Side-chain swaps in a minibinder for stringent starvation protein B

A tyrosine, with its broad ring and polar tip, sat on a helix just beyond a strand of the target, stringent starvation protein B from Campylobacterota. It marked one end of the site where a 70-residue minibinder was modelled. The structures and binding effects described here, however plausible, were computed and never measured.

Target sequence, possibly one domain of the protein: MTMNLFQTAQYRTLMKEHIHKTIIYLFEQDQDFAIACETKHVTFDPELPAEIKETFNETVLFVISGYTFESAKINDEYFIFEAGFGSENFGSAVHVPLLAIKQIFVGEHPIVINLAESAIVPKQADKAKNSKAKNSMEALLNNPENKKLLKKKQ

Starting binder: RRPAPPNRRIIIVVFRFNPEEEDEEGEGEGTIPVTVAFNVDVDELTEEIFERKRRRYRRAARLVARLLAQ

Computed backbone of the complex, before any changes:
């Protein structure tokens, strides 16, 4: 029977090591990057307030730069960084299982693509409020926490 | 349970892509949402800076959406 090449234990081990080594290399080169993660596997310590957590969709692209880069650490199972969220600057340590990282980007370039599926739990469709946000300011204003940040700036 | 450094925040932006139209963001059913979390310096955040950051990550977000559509 045709095997699922990307769901084997061997592939998962290979990909976890590849992700780990790639992130280490990017830190050694002082290179900012972004990771696309399965949101359901990402944990926050402490947990994010519900109003912030509700803004996440199935996949989140974390840009690792500045403080999130400087605070980051990695072990055999997790990539971990610290970030402040929302207008109240709610601080949390973000824990990302390495296999929950589905892509790693440098600039526009996907330098790693992880084809392993992590969880069997079906995803729920997240039906966000209908909005016609077509530019960055409208996208910013559709998130109340972003609105607070802009008003604070003035 | 403590704030991050005072002037560094993550802003969360949702991109929504039409899987059938390569260069078009859209809304509603059938679009693929991608959440992007990027750092800003809140003391220096302007509409121009926000637009530049959003534009910088739009192609990466589009590629994520295309992979999710598979």
């Amino acid at each position: 029977m045709t095997m699922n090449l990307f769901q084997t234990a061997q592939y998962r081990t290979l990909m976890k090591e590849h992700i780990h080594k790639t992130i280490i290399y990017l830190f050694e080169q002082d290179q900012d990057f972004a990771i696309a993660c399965e949101t359901k596997h990402v944990t926050f310590d402490p947990e994010l307030p519900a109003e912030i957590k509700e803004t996440f969709n199935e996949t989140v692209l974390f840009v690792i730069s500045g403080y999130t880069f400087e605070s980051a650490k990695i072990n055999d199972e997790y990539f971990i960084f610290e970030a402040g969220f929302g207008s109240e600057n709610f601080g949390s340590a973000v824990h990302v299982p390495l296999l929950a990282i589905k892509q790693i980007f440098v600039g526009e370039h996907p330098i790693v693509i992880n084809l392993a599926e992590s969880a069997i739990v079906p995803k729920q469709a997240d039906k966000a409020k209908n909005s016609k946000a077509k530019n960055s300011m409208e996208a910013l204003l559709n998130n109340p926490e972003n609105k607070k940040l802009l008003k604070k700036k003035q | 349970r403590r704030p991050a450094p005072p002037n560094r925040r993550i802003i969360i932006v949702v991109f929504r892509f039409n899987p059938e139209e390569e260069d078009e963001e859209g809304e509603g059913e059938g679009t693929i949402p991608v959440t992007v979390a990027f750092n800003v310096d809140v003391d220096e955040l302007t509409e121009e800076i926000f637009e530049r950051k959003r534009r910088r990550y739009r192609r990466a977000a589009r590629l994520v959406a295309r992979l999710l559509a598979q």

That tyrosine, target Tyr67, met Pro5 in the binder's opening loop. The binder's first strand made a backbone hydrogen bond with target Gly84, its second strand paired with target Thr59, Leu61 and Val63, and its helix lay across target Phe105. Each candidate was made from the working design, meaning the best so far, and compared with it. Swaps were carried forward only when they improved the ranking.

1. Binder Ala4 went to Ile and Arg16 to Asn. Ala4, in the opening loop, had hydrogen-bonded through its backbone to target Asn89, while Arg16, on the first strand, had only grazed the target. The candidate ranked about the same, so the starting design stayed. Ile4 spread over target Tyr67, Glu82, Ala83, Gly84, Asn89 and Gly91, and Asn16 made no lasting contact. Extra nonpolar contact apparently added little here, unless the swaps offset each other.

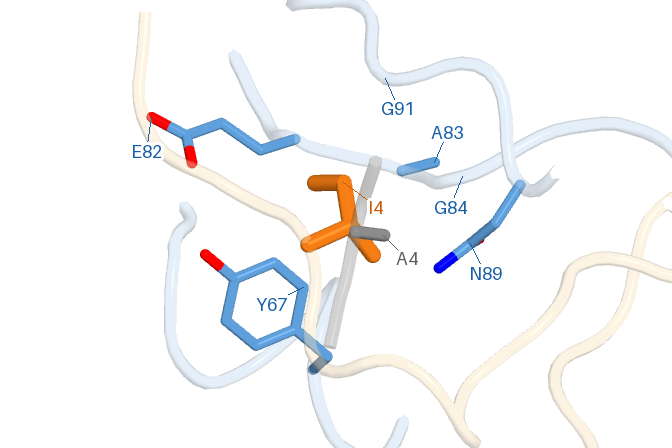
Binder Ala4 to Ile, with the old side chain gray, the new one orange, and target residues including Tyr67, Ala83 and Asn89 blue. Dashes in these pictures mark polar contacts in a single prediction; a bond that most other predictions lack is treated as absent in the text.

2. Binder Ala4 went to Arg and Phe50 to Ile. Ala4 had its backbone bond to target Asn89, and Phe50, on the helix, had rested against target Leu140. The candidate was predicted to bind better and became the working design. The binder shifted, and Arg4 lay along target Tyr67, Ala83 and Gly84 while hydrogen-bonding to Asn89; Ile50 had no persistent partner. Arginine's long stem and polar tip plausibly suited this mixed surface, though this comparison could not separate the swaps.

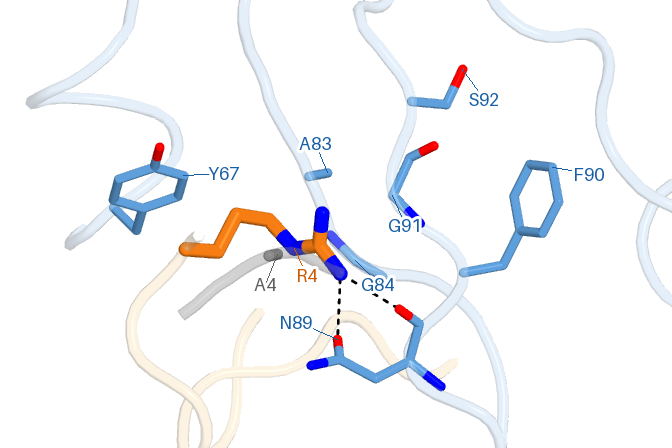
Binder Ala4 to Arg, beside target Tyr67, Ala83, Gly84 and Asn89.

3. Binder Val34, on the second strand and just brushing target Thr59, went to Ile. The calculation favored the swap, and it was carried forward. Ile34 settled against Thr59, and binder Val64 gained contact with target Ala36. Isoleucine probably closed a small gap while keeping the branched shape that suits a strand.

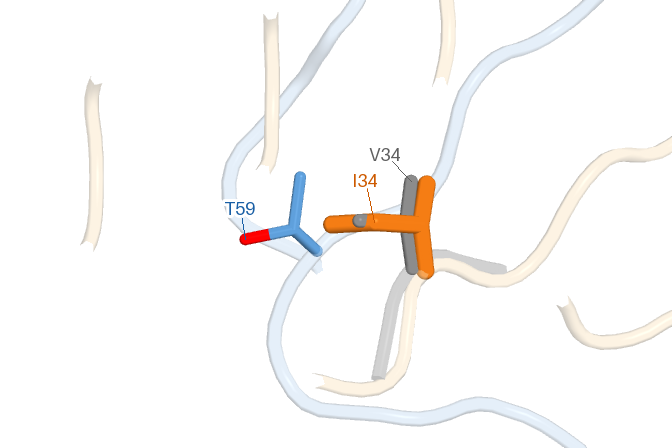
Binder Val34 to Ile beside target Thr59, with the old binder laid onto the new pose.

4. Binder Arg54, a helix residue without a stable target contact in the working design, went to Asn. This candidate ranked worse. Asn54 only skimmed target Ser136, Met137 and Leu140, although other binder residues gained contacts there. The contacts did not explain the decline; losing arginine's charge or its preference for helices may have mattered.

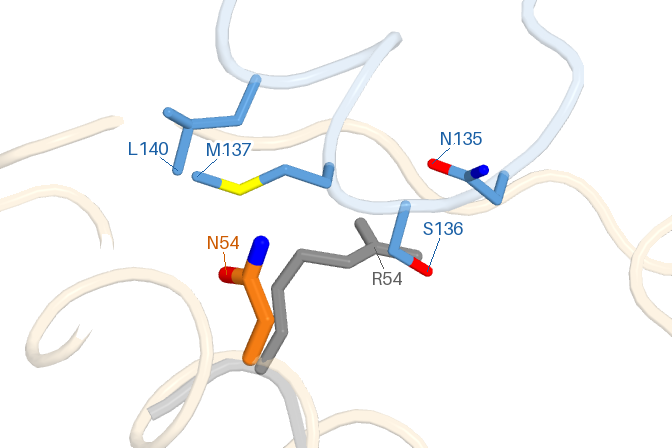
Binder Arg54 to Asn, near target Ser136, Met137 and Leu140.

5. Binder Tyr57, which reached from the helix to target Val63, went to Ala. The swap was predicted to weaken binding greatly. Ala57 lost that contact, the binder moved, and its Arg4 lost contacts with target Ala83, Gly84 and Asn89. The ring had likely braced the helix against the paired strands, across a space too large for a methyl group.

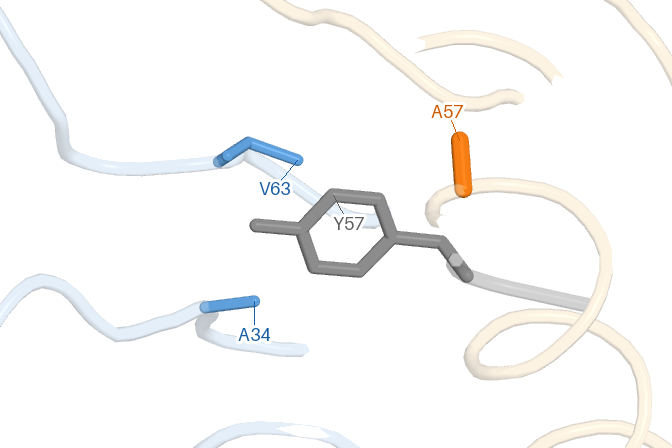
Binder Tyr57 to Ala, with target Ala34 and Val63.

6. Binder Ile12 went to Gln. This first-strand residue had touched target Thr55 and Phe56, and its backbone had hydrogen-bonded to target Asn143 and Asn146. The candidate scored below the working design. Gln12 still met Phe56 and formed a hydrogen bond to Thr55, but the backbone bonds disappeared. A branched, nonpolar side chain seemingly seated the strand better.

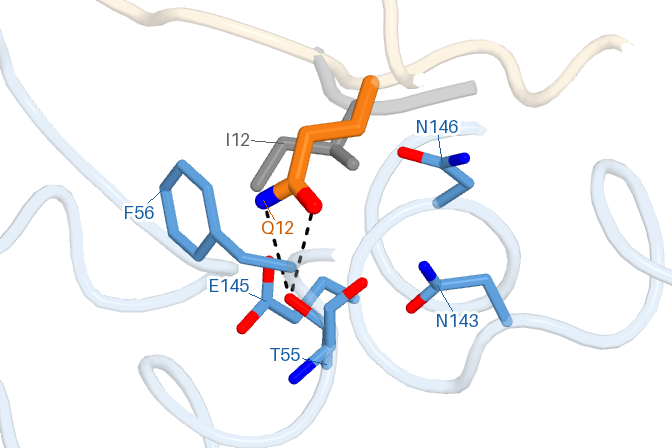
Binder Ile12 to Gln, among target Thr55, Phe56, Asn143 and Asn146.

7. Binder Glu25, in a loop and with no regular target partner, went to Asp. Predicted binding weakened. Asp25 had no partner either, but the binder shifted and its Arg4 lifted away from target Tyr67, Ala83 and Gly84. Local contacts offered no explanation, although a shorter side chain might have altered the loop's shape.

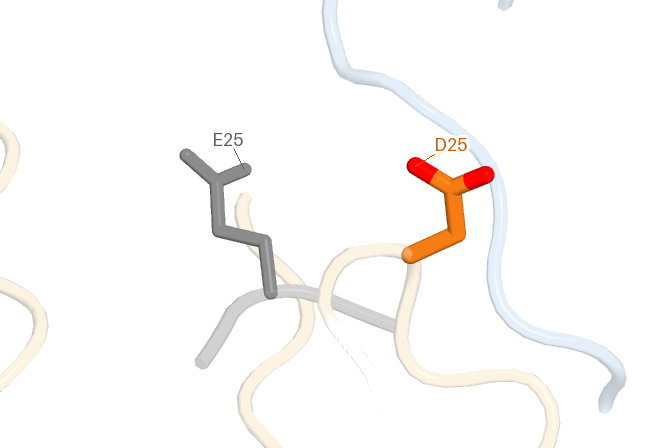
Binder Glu25 to Asp, with the old binder laid onto the new pose and no target residue close enough to draw.

8. Binder Arg4, which lay over target Tyr67, Ala83 and Gly84 and hydrogen-bonded to Asn89, went back to Ala. The calculation disfavored the reversal. Ala4 touched only Tyr67. Because binder Ile50 stayed in place, this candidate isolated position 4 and suggested that arginine's reach and hydrogen bonding had contributed to the gain in candidate 2.

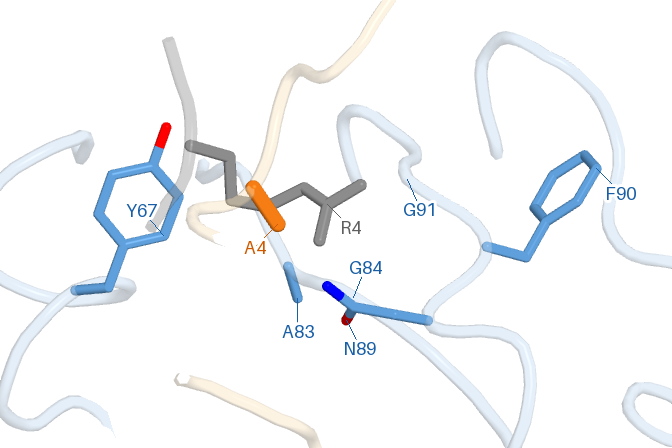
Binder Arg4 to Ala, beside target Tyr67, Ala83, Gly84 and Asn89.

9. Binder Leu68, resting against target Thr59 near the end of the helix, went to His. The candidate was predicted to bind worse. His68 touched target Glu58 and hydrogen-bonded to Thr59, while the binder's opening loop rearranged, drawing Arg4 off target Tyr67, Ala83 and Gly84. The new polar contact apparently did not make up for leucine's nonpolar fit.

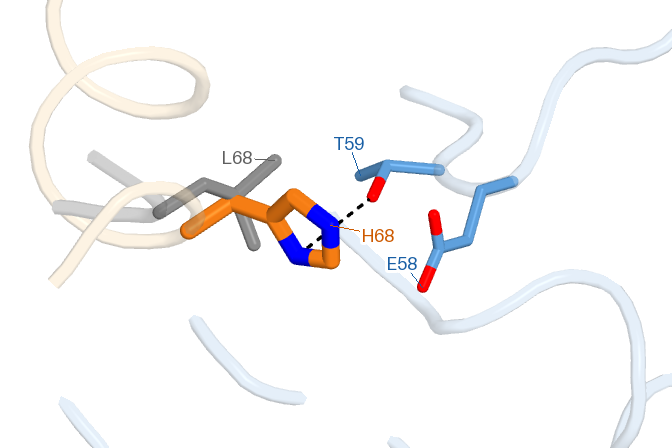
Binder Leu68 to His, next to target Glu58 and Thr59.

10. Binder Arg54, on the helix and still without a firm target contact, went to Gln. This candidate ranked far worse. Gln54 also lacked a partner, so the contacts again gave no answer. Glutamine suits helices well, which made the loss of arginine's charge or length the likelier cause shared with candidate 4.

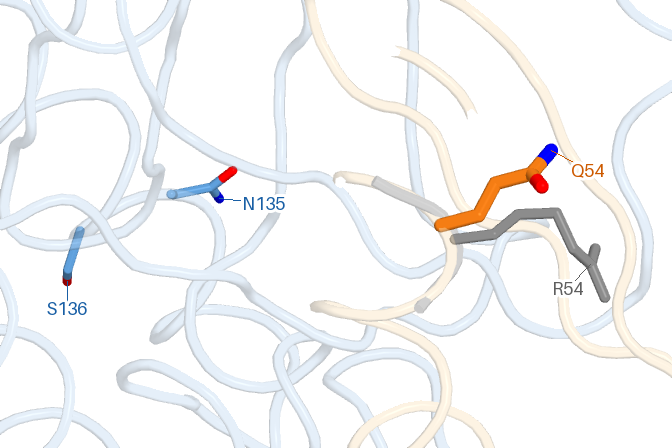
Binder Arg54 to Gln, near target Asn135 and Ser136.

11. Binder Leu45, which met target Leu150 from the loop before the helix, went to Gly. The calculation strongly disfavored it. Gly45 lost that contact, and the binder repositioned. Removing the side chain probably cost a hydrophobic anchor, and glycine's flexibility may also have loosened the link between strand and helix.

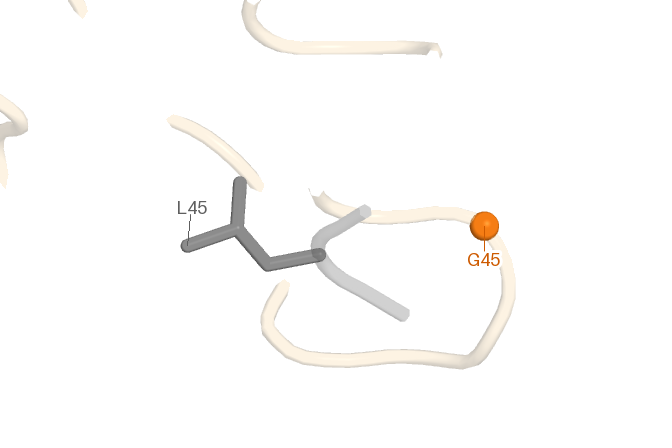
Binder Leu45 to Gly, with the old binder laid onto the new pose and no target residue near enough to show.

12. Binder Glu25 and Glu27 both went to Asp. In their loop, Glu25 had no consistent partner and Glu27 had lightly brushed target Ser131. The candidate scored far below the working design. Neither aspartate engaged the target, and binder Arg4 again lost contacts. The drop exceeded that of candidate 7, suggesting an added cost from shortening Glu27, perhaps through loop shape, since the local contacts did not account for it.

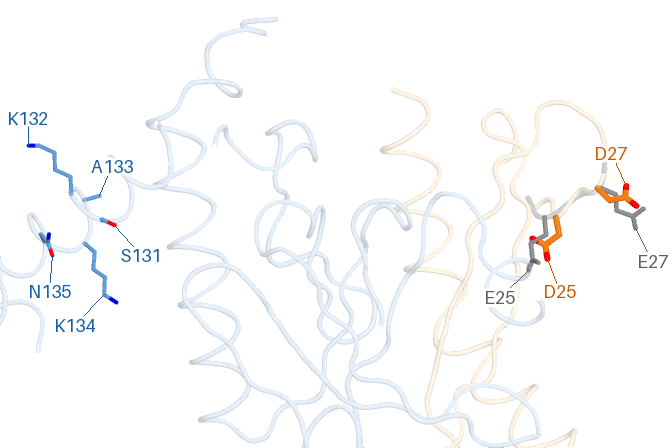
Binder Glu27 to Asp and Glu25 to Asp, with target Ser131 through Asn135.

13. Binder Asn39, touching target Thr68 from the second strand, went to Glu. The swap was predicted to strengthen binding and joined the working design. Glu39 lay against target Gly66 and Tyr67 and hydrogen-bonded to the Tyr67 backbone. Binder Arg2 also gained a backbone hydrogen bond to Tyr67 and a salt bridge to target Glu70. The start of a helix typically exposes backbone NH groups, which likely made this spot receptive to a negative charge.

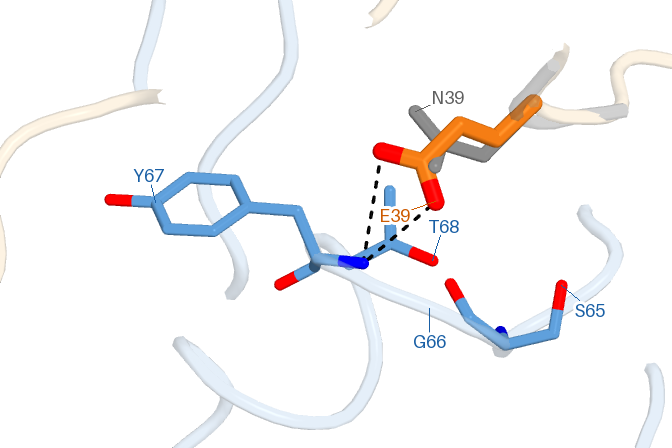
Binder Asn39 to Glu, beside target Ser65, Gly66, Tyr67 and Thr68.

14. Binder Glu39, lying against target Gly66 and Tyr67, went to Gln. The candidate ranked worse. Gln39 kept the hydrogen bond to the Tyr67 backbone but lost the close fit, and binder Arg2 lost its salt bridge. Since glutamine is nearly the same size as glutamate, the comparison pointed to the value of the charge.

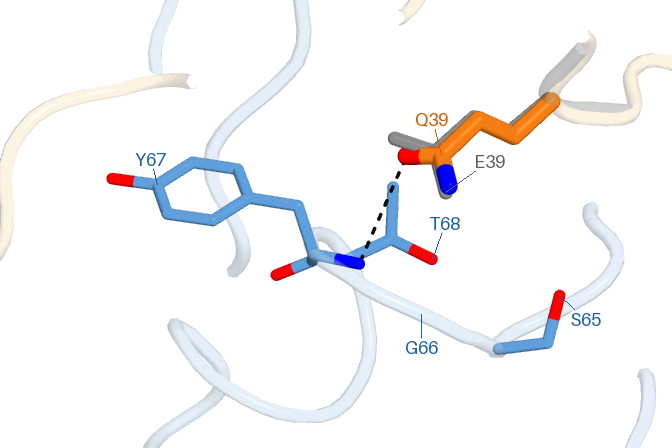
Binder Glu39 to Gln, beside target Ser65, Gly66, Tyr67 and Thr68.

15. Binder Ile34 went to Tyr and Val64 to Ala. Ile34 had contacted target Thr59, and Val64, on the helix, had touched target Ala36 and Phe105. Together the swaps were predicted to weaken binding. Tyr34 covered target Thr59, Val60 and Leu61, but binder Thr35 lost its backbone pairing with Thr59, and Ala64 retained only Phe105. Crowding of the strands, a gap under the helix, or both could have been responsible.

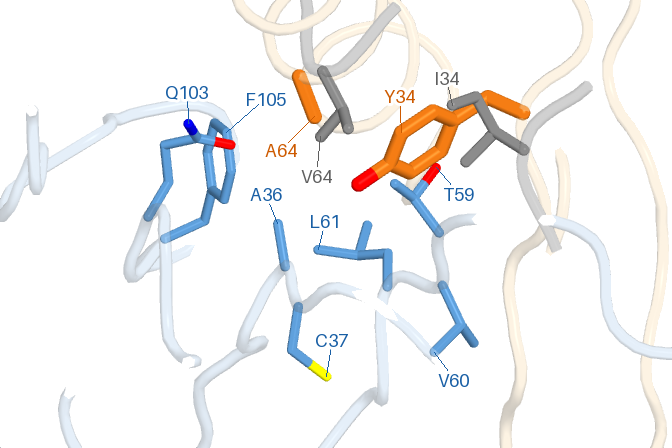
Binder Val64 to Ala and Ile34 to Tyr, with target Ala36, Thr59, Leu61 and Phe105.

16. Binder Val14, on the first strand and in faint contact with target Thr55 and Asn57, went to Asn. Predicted binding was essentially unchanged, and the swap was not kept. Asn14 hydrogen-bonded to Asn57 and touched target Leu140. The new bond may only have repaid the cost of taking the amide out of water.

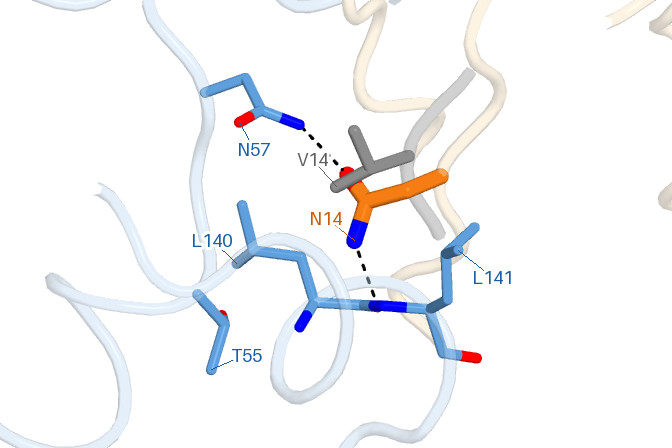
Binder Val14 to Asn, near target Thr55, Asn57 and Leu140.

17. Binder Arg2 went to Leu. From the opening loop, it had formed a salt bridge with target Glu70 and a backbone hydrogen bond to target Tyr67. The candidate scored about level with the working design, which kept its arginine. Leu2 retained only the backbone bond. The salt bridge therefore seemed to contribute little, and was an unlikely explanation for candidates 13 and 14.

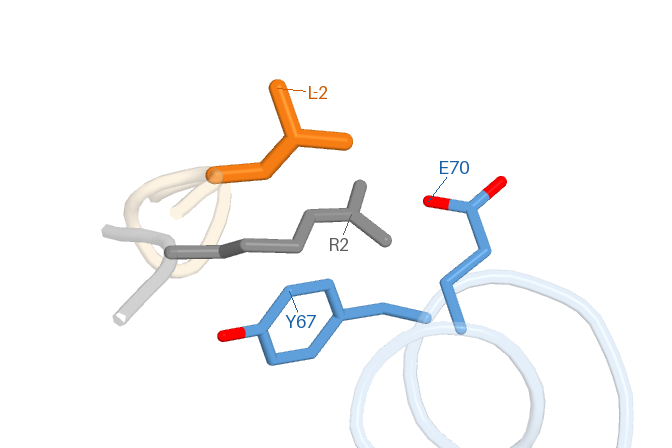
Binder Arg2 to Leu, with target Tyr67 and Glu70.

18. Binder Val14 went to Asn and Ala60 to Leu. Val14 had grazed target Thr55 and Asn57, while Ala60, on the helix, had faced target Phe105. The calculation showed no clear preference, and neither swap was kept. Asn14 hydrogen-bonded to Asn57 and the Thr55 backbone, and Leu60 reached target Leu61 as well as Phe105. Losses elsewhere, including the close contact of binder Arg59 with target Glu108, may have cancelled these gains.

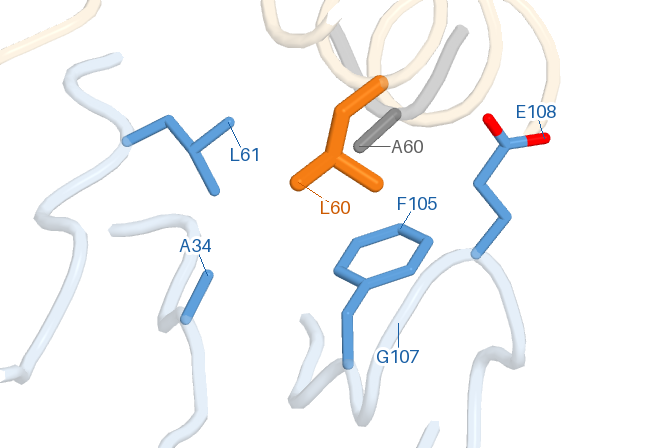
Binder Ala60 to Leu, among target Leu61, Phe105 and Glu108.

19. Binder Glu39, which touched target Gly66 and bonded to the Tyr67 backbone, went to Lys. The candidate was predicted to bind far worse. Lys39 bonded instead to the backbone of target Glu82, the binder shifted, and its Arg2 lost its bonds to target Tyr67 and Glu70. Lysine is positive and its charged tip cannot accept hydrogen bonds, so it was probably mismatched to the start of the target helix.

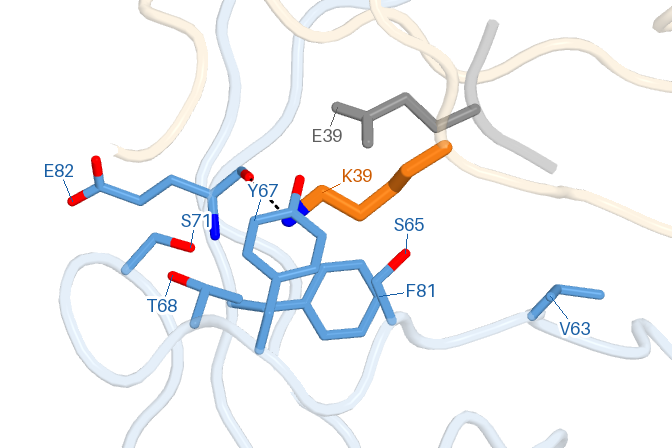
Binder Glu39 to Lys, with target Ser65, Tyr67, Thr68 and Glu82.

The best design overall was candidate 13, which carried Ala4 to Arg, Val34 to Ile, Asn39 to Glu and Phe50 to Ile. It ranked far better than the start, and its interface was predicted with confidence.

Final binder: RRPRPPNRRIIIVVFRFNPEEEDEEGEGEGTIPITVAFEVDVDELTEEIIERKRRRYRRAARLVARLLAQ

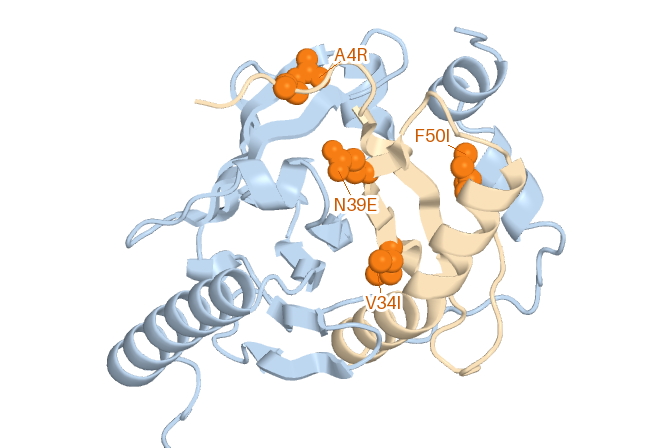
The whole final complex, with the target pale blue, the binder pale orange, and side chains that differ from the start as orange spheres.

The predictions favored a binder whose strands paired with the target backbone, through binder Thr35 and Ala37 along target Thr59 to Val63, and binder Ile10 at target Gly84. Around that frame they favored nonpolar or aromatic binder side chains of fitting size: Ile12 at target Phe56, Ile34 and Leu68 at target Thr59, Leu45 at target Leu150, and Tyr57 at target Val63. Near target Tyr67, they preferred a long hydrogen-bond donor, Arg, at binder position 4 and a negative acceptor, Glu, at position 39. Binder positions 2, 14, 16 and 60 appeared tolerant of the swaps tried, and the contribution of Ile50 was never isolated.

The calculation disfavored stripping the side chains from binder positions 45 and 57, placing polar residues at 12 or 68, and neutralizing or reversing the charge at 39. It also favored leaving binder Arg54, Glu25 and Glu27 alone despite their sparse contacts. Added contacts did not by themselves improve predicted binding; the favored designs matched each side chain to its patch of target while preserving the strand pairing.